# Recognizing a strand edge and its flanking helices in a repair endonuclease

The edge of a β-strand poses two chemical problems for a binder. Its backbone needs precisely placed hydrogen-bond partners, while the side chains around it need a surface of matching shape and polarity. In the very short patch repair endonuclease from Bacteroidales, the site examined was an isoleucine-rich strand flanked by helices bearing both polar and nonpolar residues. All structures and outcomes reported here came from computer prediction, not measurement.

Target sequence: MTDKLTPEQRRRCMSSIRSTDTKPEIIVRKFLFSEGFRYRLHTKKLPGSPDIVLAKYKTVIFINGCFWHGHKGCKKAELPQTRTDWWQKKINTNIERDNNNYMQLKALGWHIIIIWECQLKTKVRVSTLTSLSYTLNHLFLINYQTKQ

Starting minibinder, of 74 residues: MSVEELEKELLEKLKNASSLEEAKKIAEEYKKKFAELGAPLFMEFVQKGNKVFYIMQLGPPAPGVVYEIELVKR

This is the structural model for those sequences.
């Protein structure tokens, strides 16, 4: 893994993520900054307007709400009991739009990472961000080796 | 075999899949292998024409990664 913080630096950065930070974007951005990643926030020029753009690594990150984006197997994505068919159709439309955006981004050569908001809850947050770092370093090495 | 090595093997097999049905079958075969390593595999597939897009998520709580394959008919 390149650009890795020392264990002490990582511990300090993770401790600075306050328990009161409830915005998923802020949690992920603080972590990325602590790991030395350079990013741009919210760009309207890319399909789906990804929440985070790592242009140097040709990588985008979507931070998806579980209900609105239909996170399968997630309790937070369960549909209301009234008018359930209507809600299912609405969520399926969002999923189809998401998939179309991903296809457009893949066609433009982007790597795409999806983080669900439930993965950023306090209990699992550290594990999720650690796995994100691993995933980014893997994708980063591929791009780094092909770019000169 | 490590999770990383198993992931590379899976990605290579999916790259050569000739249909959505074959890709799903390959994924089901690998679910057991990943579960034995403590890294449960979650995948979602979408076919559009001659291409299959899938979101792959390994182990709790890894992020999802989107991949693309172009189907080759035989």
């Amino acid at each position: 893994m390149t650009d890795k913080l020392t264990p002490e630096q990582r511990r300090r950065c993770m401790s600075s993520i306050r328990s009161t930070d409830t915005k998923p974007e802020i949690i992920v951005r603080k972590f990325l900054f602590s790991e030395g990643f350079r990013y741009r926030l919210h760009t309207k020029k890319l399909p789906g307007s990804p929440d985070i753009v790592l242009a140097k690594y040709k990588t985008v990150i979507f931070i998806n709400g579980c209900f609105w984006h239909g996170h399968k197997g997630c309790k937070k994505a369960e549909l209301p009991q009234t008018r359930t068919d209507w809600w299912q159709k609405k969520i399926n439309t969002n999923i189809e739009r998401d998939n179309n955006n991903y296809m457009q981004l893949k066609a433009l050569g982007w790597h795409i990472i999806i983080i669900w908001e439930c993965q950023l809850k306090t209990k699992v947050r550290v594990s999720t961000l650690t796995s994100l770092s691993y995933t980014l370093n893997h994708l980063f090495l591929i791009n780094y080796q092909t770019k000169q | 075999m490590s999770v990383e090595e198993l992931e590379k093997e899976l990605l290579e097999k999916l790259k050569n899949a000739s249909s959505l049905e074959e890709a799903k079958k390959i994924a089901e075969e690998y679910k057991k292998k990943f579960a034995e390593l403590g890294a449960p595999l979650f995948m979602e597939f979408v076919q559009k024409g001659n291409k299959v897009f899938y979101i792959m998520q390994l182990g709790p709580p890894a992020p999802g990664v989107v991949y693309e394959i172009e189907l080759v008919k035989r």

In the starting model, Gly64 and Val66 in the binder's third strand made backbone hydrogen bonds with target Ile114 and Ile112, respectively. The preceding binder loop reached target Gln119, Ser127, Ser131 and Leu132, while the binder's first two strands faced the target helix carrying Met103 and Lys106. Each candidate was made from, and compared with, the best design so far, called the parent. All replacements were in the binder.

## The pairing strand and its neighbors

The first candidate combined Pro61Tyr in the loop with Val65Met in the third strand, and was predicted to be neutral. Pro61 had rested against target Ser127; tyrosine kept that contact, reached Val124 and formed a backbone hydrogen bond with Thr128. Val65 had only grazed target Ile112 and Thr135, whereas the longer methionine lay against Ile113, Thr135 and Leu139. These added contacts brought no evident advantage, and the parent was retained.

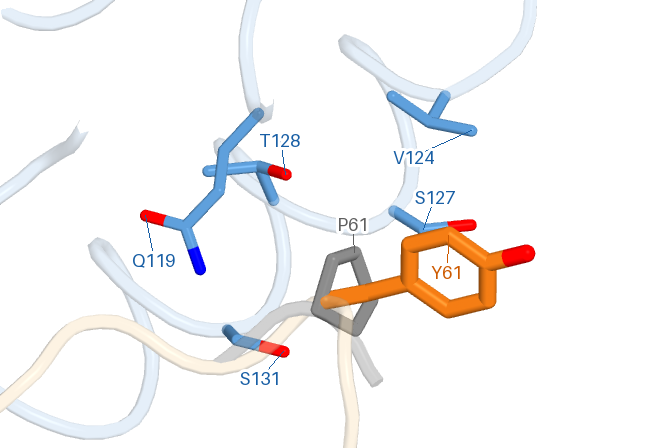
Pro61Tyr near target Val124, Ser127 and Thr128, with the old side chain in gray, the new one in orange and target residues in blue. In every panel, a dashed line is a polar contact in that particular model; the description keeps to bonds found in a majority of the models.

With Glu44Tyr in the first strand and Phe53Tyr in the second, the next candidate ranked lower. In the parent, Glu44 had touched target Lys72, and Phe53 had covered Met103 and Lys106. The candidate could not be placed reliably on the target. Losing a negative charge beside the lysine was a plausible cost, although the two replacements were not separated.

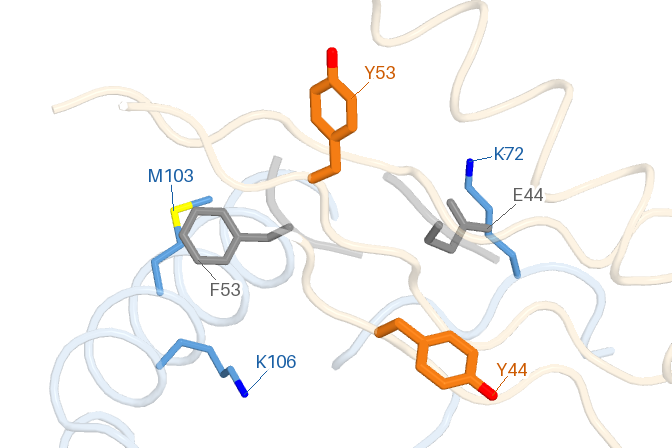
Glu44Tyr and Phe53Tyr superimposed on the parent's pose, beside target Lys72, Met103 and Lys106.

Val66Leu, made alone, was predicted to be deleterious. Besides pairing through its backbone, Val66 had nestled among target Tyr102, Lys106, Ile112 and Ile114, and no dependable arrangement was found with leucine. Both residues are hydrophobic, so shape probably mattered: leucine is longer and lacks the β-branching that suits valine to a strand.

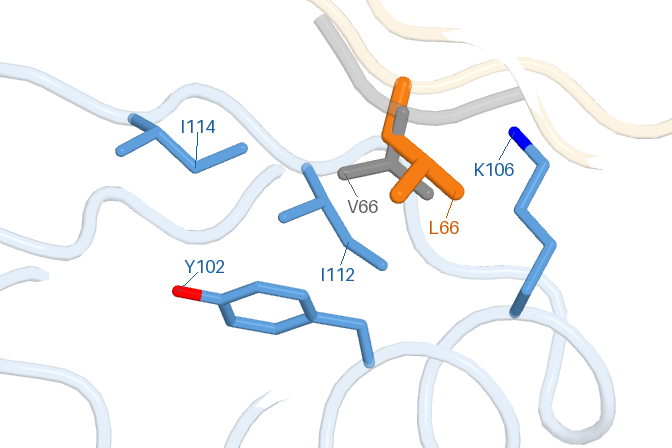
Val66Leu among target Tyr102, Lys106, Ile112 and Ile114.

The adjacent replacement Val65Phe was strongly disfavored by the calculation. Although valine had only brushed target Ile112 and Thr135, phenylalanine left the binding mode unresolved. Flexible methionine had been tolerated here alongside Pro61Tyr, suggesting that the difficulty lay in accommodating a broad, rigid ring.

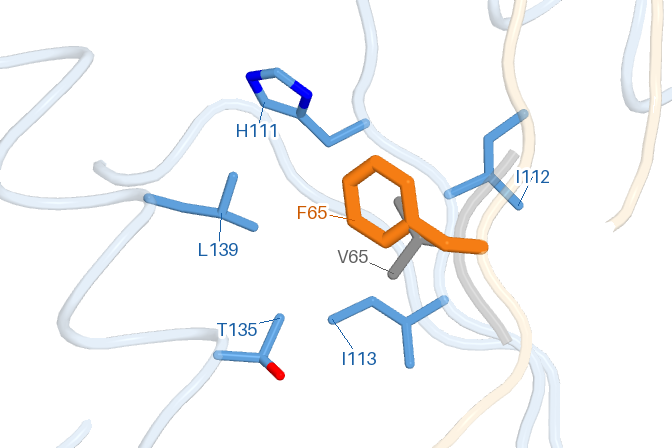
Val65Phe beside target Ile112, Ile113, Thr135 and Leu139.

A candidate carrying Ile55Val in the second strand and Ala62Ile in the loop ranked far lower. Ile55 had leaned on target Ile114, and Ala62 had made a backbone hydrogen bond with Gln119; neither contact could be assessed in the uncertain new model. The shorter side chain may have loosened hydrophobic packing, or the bulkier one may have distorted the loop.

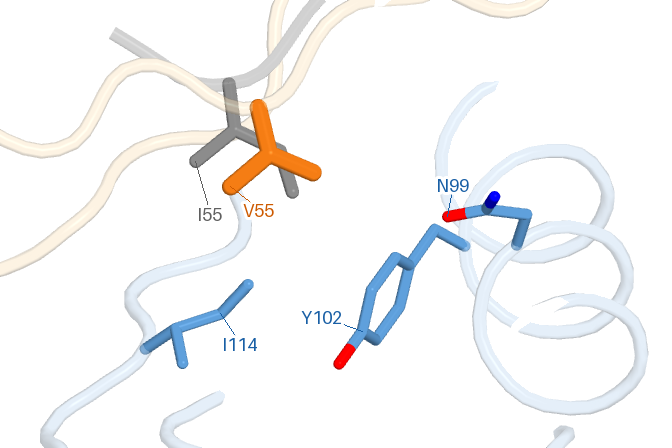
Ile55Val near target Asn99, Tyr102 and Ile114.

Leu58Ile in the second strand and Gly64Ala in the third were together predicted to be beneficial, and this candidate became the parent. Position 58 had no persistent target contact before or after, and Ala64 preserved glycine's backbone hydrogen bond with target Ile114. The contacts therefore did not explain the gain. Either replacement might have steadied the sheet, since isoleucine favors strands and alanine restricts the backbone more than glycine does.

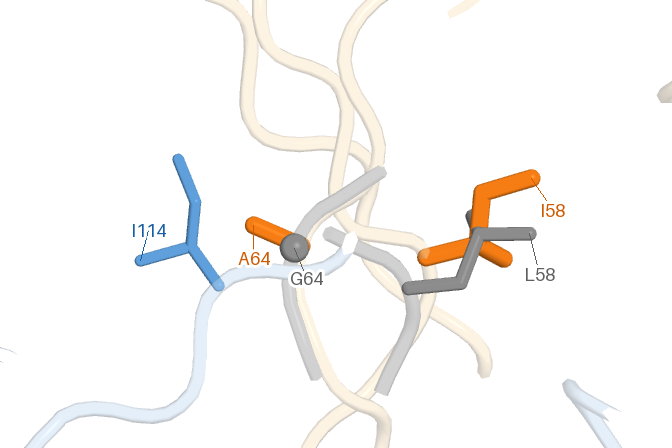
Leu58Ile and Gly64Ala, shown with target Ile114.

## The sheet face and the adjoining loop

Combining Phe53Val with Ala64Arg gave a much lower ranking. The parent had set Phe53 against target Met103 and Lys106 and paired Ala64 with Ile114, but the candidate yielded no credible complex. Valine offered less surface to cover the helix, while arginine brought a long, charged side chain to the paired strands. Either could have been responsible.

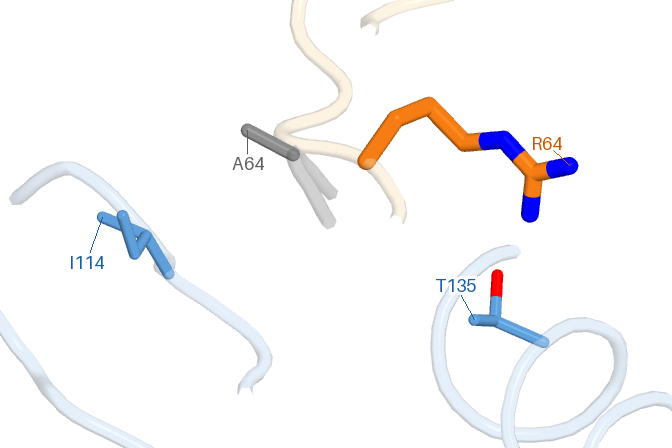
Ala64Arg overlaid on the parent's pose, with target Ile114 and Thr135.

Lys48Asn in the first strand, together with Pro63Tyr in the loop, was predicted to be strongly deleterious. Lys48 had hydrogen-bonded to target Asn100 and lain along Met103, while Pro63 had occupied a hollow formed by Ile113, Ile115, Ser131 and Leu132. The new contacts could not be established. Asparagine may have lacked lysine's reach, and tyrosine may have been too large for the hollow.

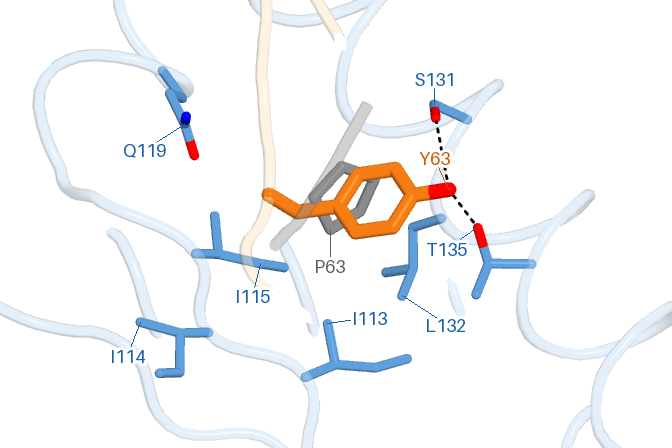
Pro63Tyr among target Ile113, Ile115, Ser131 and Leu132.

The candidate bearing Lys48Phe and Val66Tyr ranked far below the parent, and its position on the target was indeterminate. Phenylalanine could not reproduce a side-chain hydrogen bond to target Asn100. Tyrosine was also much larger than the valine that had fitted against target Tyr102, Ile112 and Ile114. Crowding there would agree with the Val66Leu result, although this pair did not isolate it.

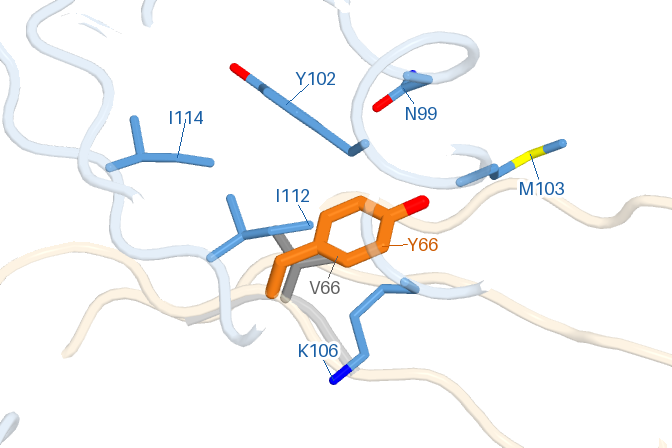
Val66Tyr beside target Tyr102, Lys106, Ile112 and Ile114.

Phe53Arg with Val66Ile was heavily disfavored, and no trustworthy interface emerged. Arginine replaced the ring covering target Met103 and Lys106 with a positive charge that the lysine might have repelled. Isoleucine retained valine's β-branching but added a carbon beside target Tyr102, Ile112 and Ile114, so a poorer fit there was also possible.

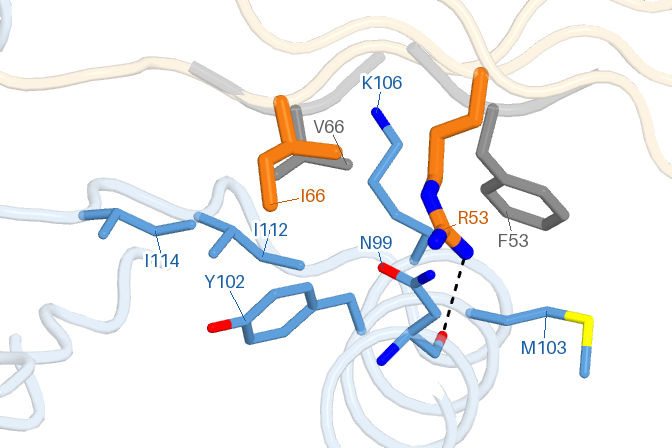
Phe53Arg and Val66Ile near target Tyr102, Met103, Lys106 and Ile114.

When Pro63Tyr was paired with Val65Met, the ranking fell sharply. The calculation gave no clear counterpart to proline's seat against target Ile113 and Ile115, or to valine's glancing contact with Ile112 and Thr135. Because Met65 had appeared in a neutral candidate and Tyr63 in another strongly disfavored one, the tyrosine was the likelier cause.

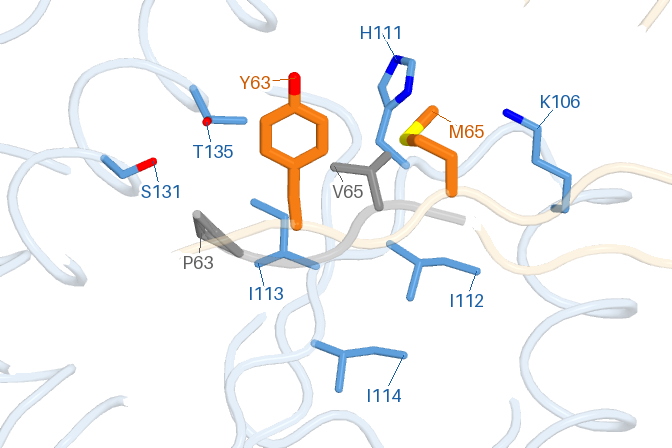
Pro63Tyr and Val65Met with target Ile112, Ile113, Ser131 and Thr135.

Pro63Lys accompanied by the reversion Ala64Gly was predicted to be highly deleterious. The resulting geometry was too uncertain to interpret, but lysine would have brought a charge to the largely nonpolar hollow that proline had filled. Glycine could still pair with target Ile114, as it had at the start, though its flexibility may have added to the loss.

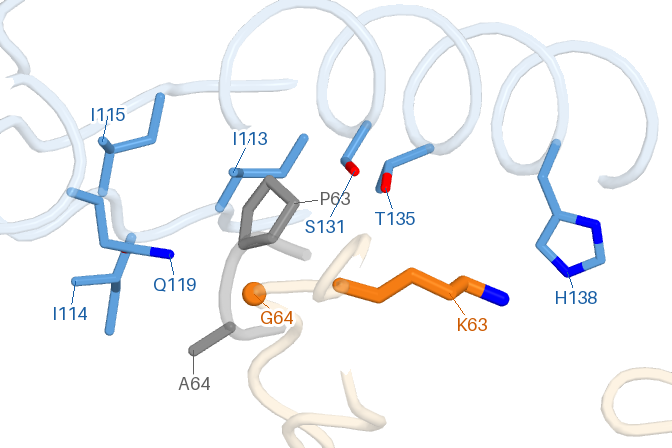
Pro63Lys and Ala64Gly mapped onto the parent's pose, near target Ile113, Ile114, Ile115 and Ser131.

Glu44Lys and Val66Ala together ranked much lower, without a well-defined complex. In this parent Glu44 formed a salt bridge with target Lys72, so reversing its charge probably exchanged attraction for repulsion. Alanine would also have filled less of valine's space against target Tyr102, Ile112 and Ile114. The two effects could not be distinguished.

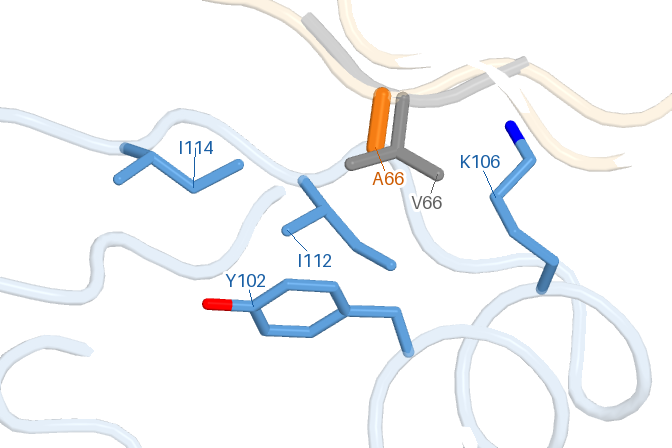
Val66Ala facing target Tyr102, Lys106, Ile112 and Ile114.

Val46Leu in the first strand, combined with Phe53Tyr, left the ranking essentially unchanged. Valine had scarcely reached target Asn99, whereas leucine contacted both Asn99 and Met103, and Tyr53 preserved the ring's contacts with Met103 and Lys106. Elsewhere, binder Glu4 and Pro63 gained contacts with target Tyr134 and Thr135, respectively, but Lys48 lost its hydrogen bond to Asn100 and Val66 its packing against Ile114. Gains and losses may have cancelled, and the parent was kept. The tolerance of Tyr53 here pointed toward Glu44Tyr as the cause of the earlier decline with that pair.

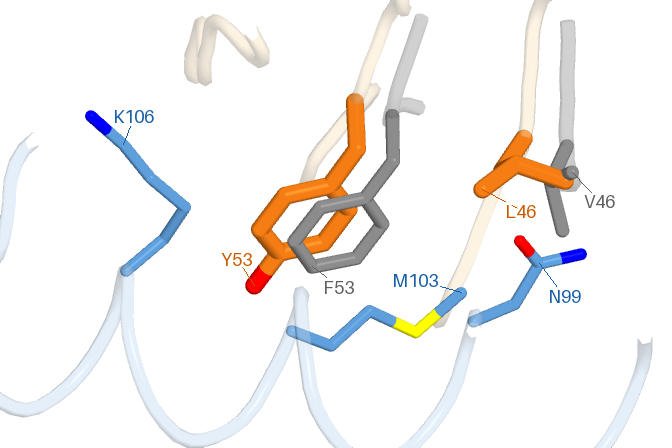
Val46Leu and Phe53Tyr beside target Asn99, Met103 and Lys106.

## The loop, the strands and the first helix

Pro61Gly, a single replacement in the loop, was favored by the calculation and carried forward. Proline had rested on target Ser127 and Thr128 and made a backbone hydrogen bond with Gln119. Glycine gave up that packing and formed a backbone hydrogen bond with Ser127, while binder Pro60 took over the bond to Gln119. Unlike proline, glycine has an amide hydrogen and wide conformational freedom, which probably let the loop align better with these polar groups.

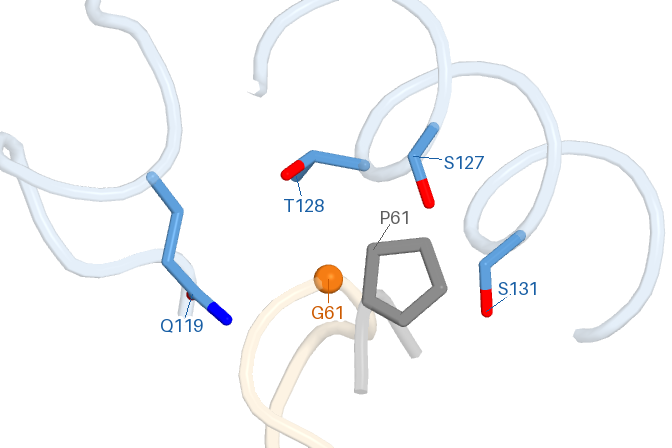
Pro61Gly near target Gln119, Ser127, Thr128 and Ser131.

Introducing Val46Tyr and Ala64Ile into this parent lowered the ranking greatly. Val46 had contacted target Asn99 and Ala64 had paired with Ile114, but the candidate adopted no convincing orientation. Both replacements added bulk. The earlier decline with Arg64 was consistent with limited room at the strand junction, although neither large residue at position 64 had been tested alone.

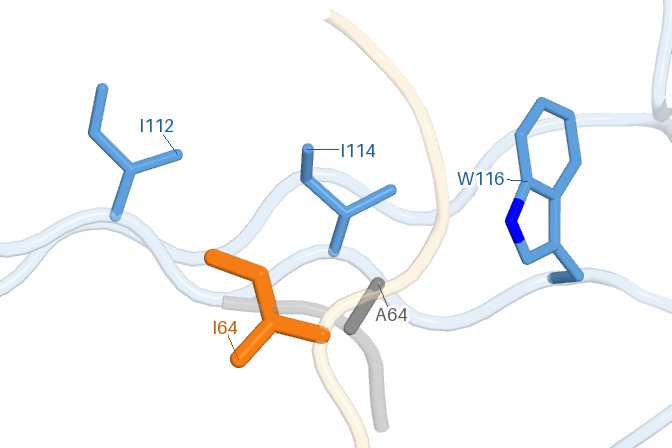
Ala64Ile beside target Ile112, Ile114 and Trp116.

Glu4Val in the first helix and Pro63Val in the loop were jointly predicted to be highly beneficial, and both were retained. Glu4 had made only marginal contact with target Tyr134, whereas valine packed against that aromatic residue. Val63 kept proline's contacts with target Ile113, Ile115, Ser131 and Leu132 and added a backbone hydrogen bond to Ser131. Valine is close to proline in size and nonpolar character but has a free amide hydrogen, so it plausibly satisfied both the hollow and its polar rim. The gain could not be assigned to either replacement alone.

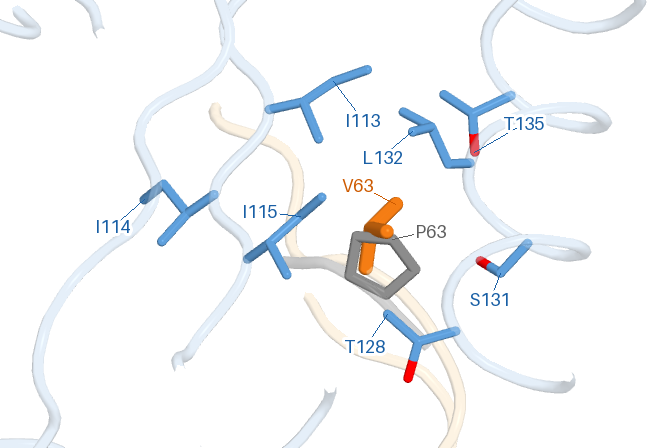
Pro63Val among target Ile113, Ile115, Ser131 and Leu132.

## The interface as a whole

The best design carried Glu4Val, Leu58Ile, Pro61Gly, Pro63Val and Gly64Ala. It ranked far higher than the starting design, and its interface was predicted with confidence.

Final sequence: MSVVELEKELLEKLKNASSLEEAKKIAEEYKKKFAELGAPLFMEFVQKGNKVFYIMQIGPGAVAVVYEIELVKR

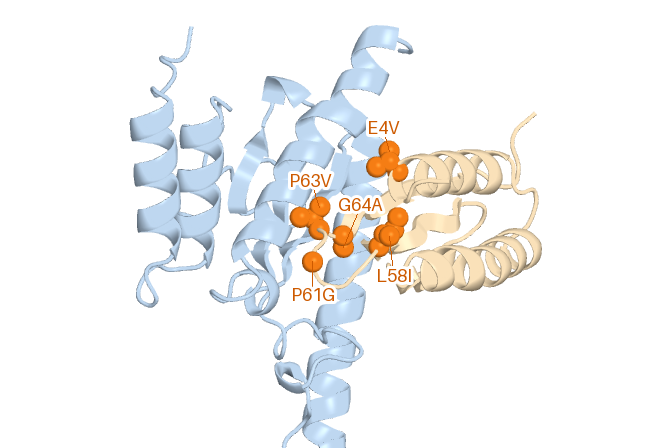
The final complex, with the target in pale blue, the binder in pale orange and side chains that differ from the start as orange spheres.

The predictions favored a binder strand that paired with target Ile112 and Ile114 through compact residues, namely alanine at position 64 and valine at 66. Every candidate that replaced Val66 ranked lower, although only leucine was tested alone. Between them, position 65 accepted valine, which reached target Phe140 in the final model, or in one candidate methionine. In the loop, the preferred combination was a flexible Gly61 and a small hydrophobic Val63 against target Ile113, Ile115 and Leu132, with the backbone of binder residues 60 to 63 hydrogen-bonding to target Gln119, Ser127, Thr128 and Ser131.

Around this center, the favored design placed an aromatic ring at position 53 against target Asn99, Tyr102 and Met103, with aliphatic Ile55 against Tyr102 and Ile114, and Val4 against Tyr134. Charged binder residues lined the edge, where Glu44 formed a salt bridge with target Lys72, Lys48 hydrogen-bonded to Asn100 and Glu68 lay against Lys106.

The calculations disfavored phenylalanine at binder position 65 and, on the weaker evidence of paired replacements, large side chains at 62 to 64, loss of the ring at 53, and removal of Glu44 or Lys48. Overall, they favored closely fitting nonpolar side chains and an available loop backbone over added bulk.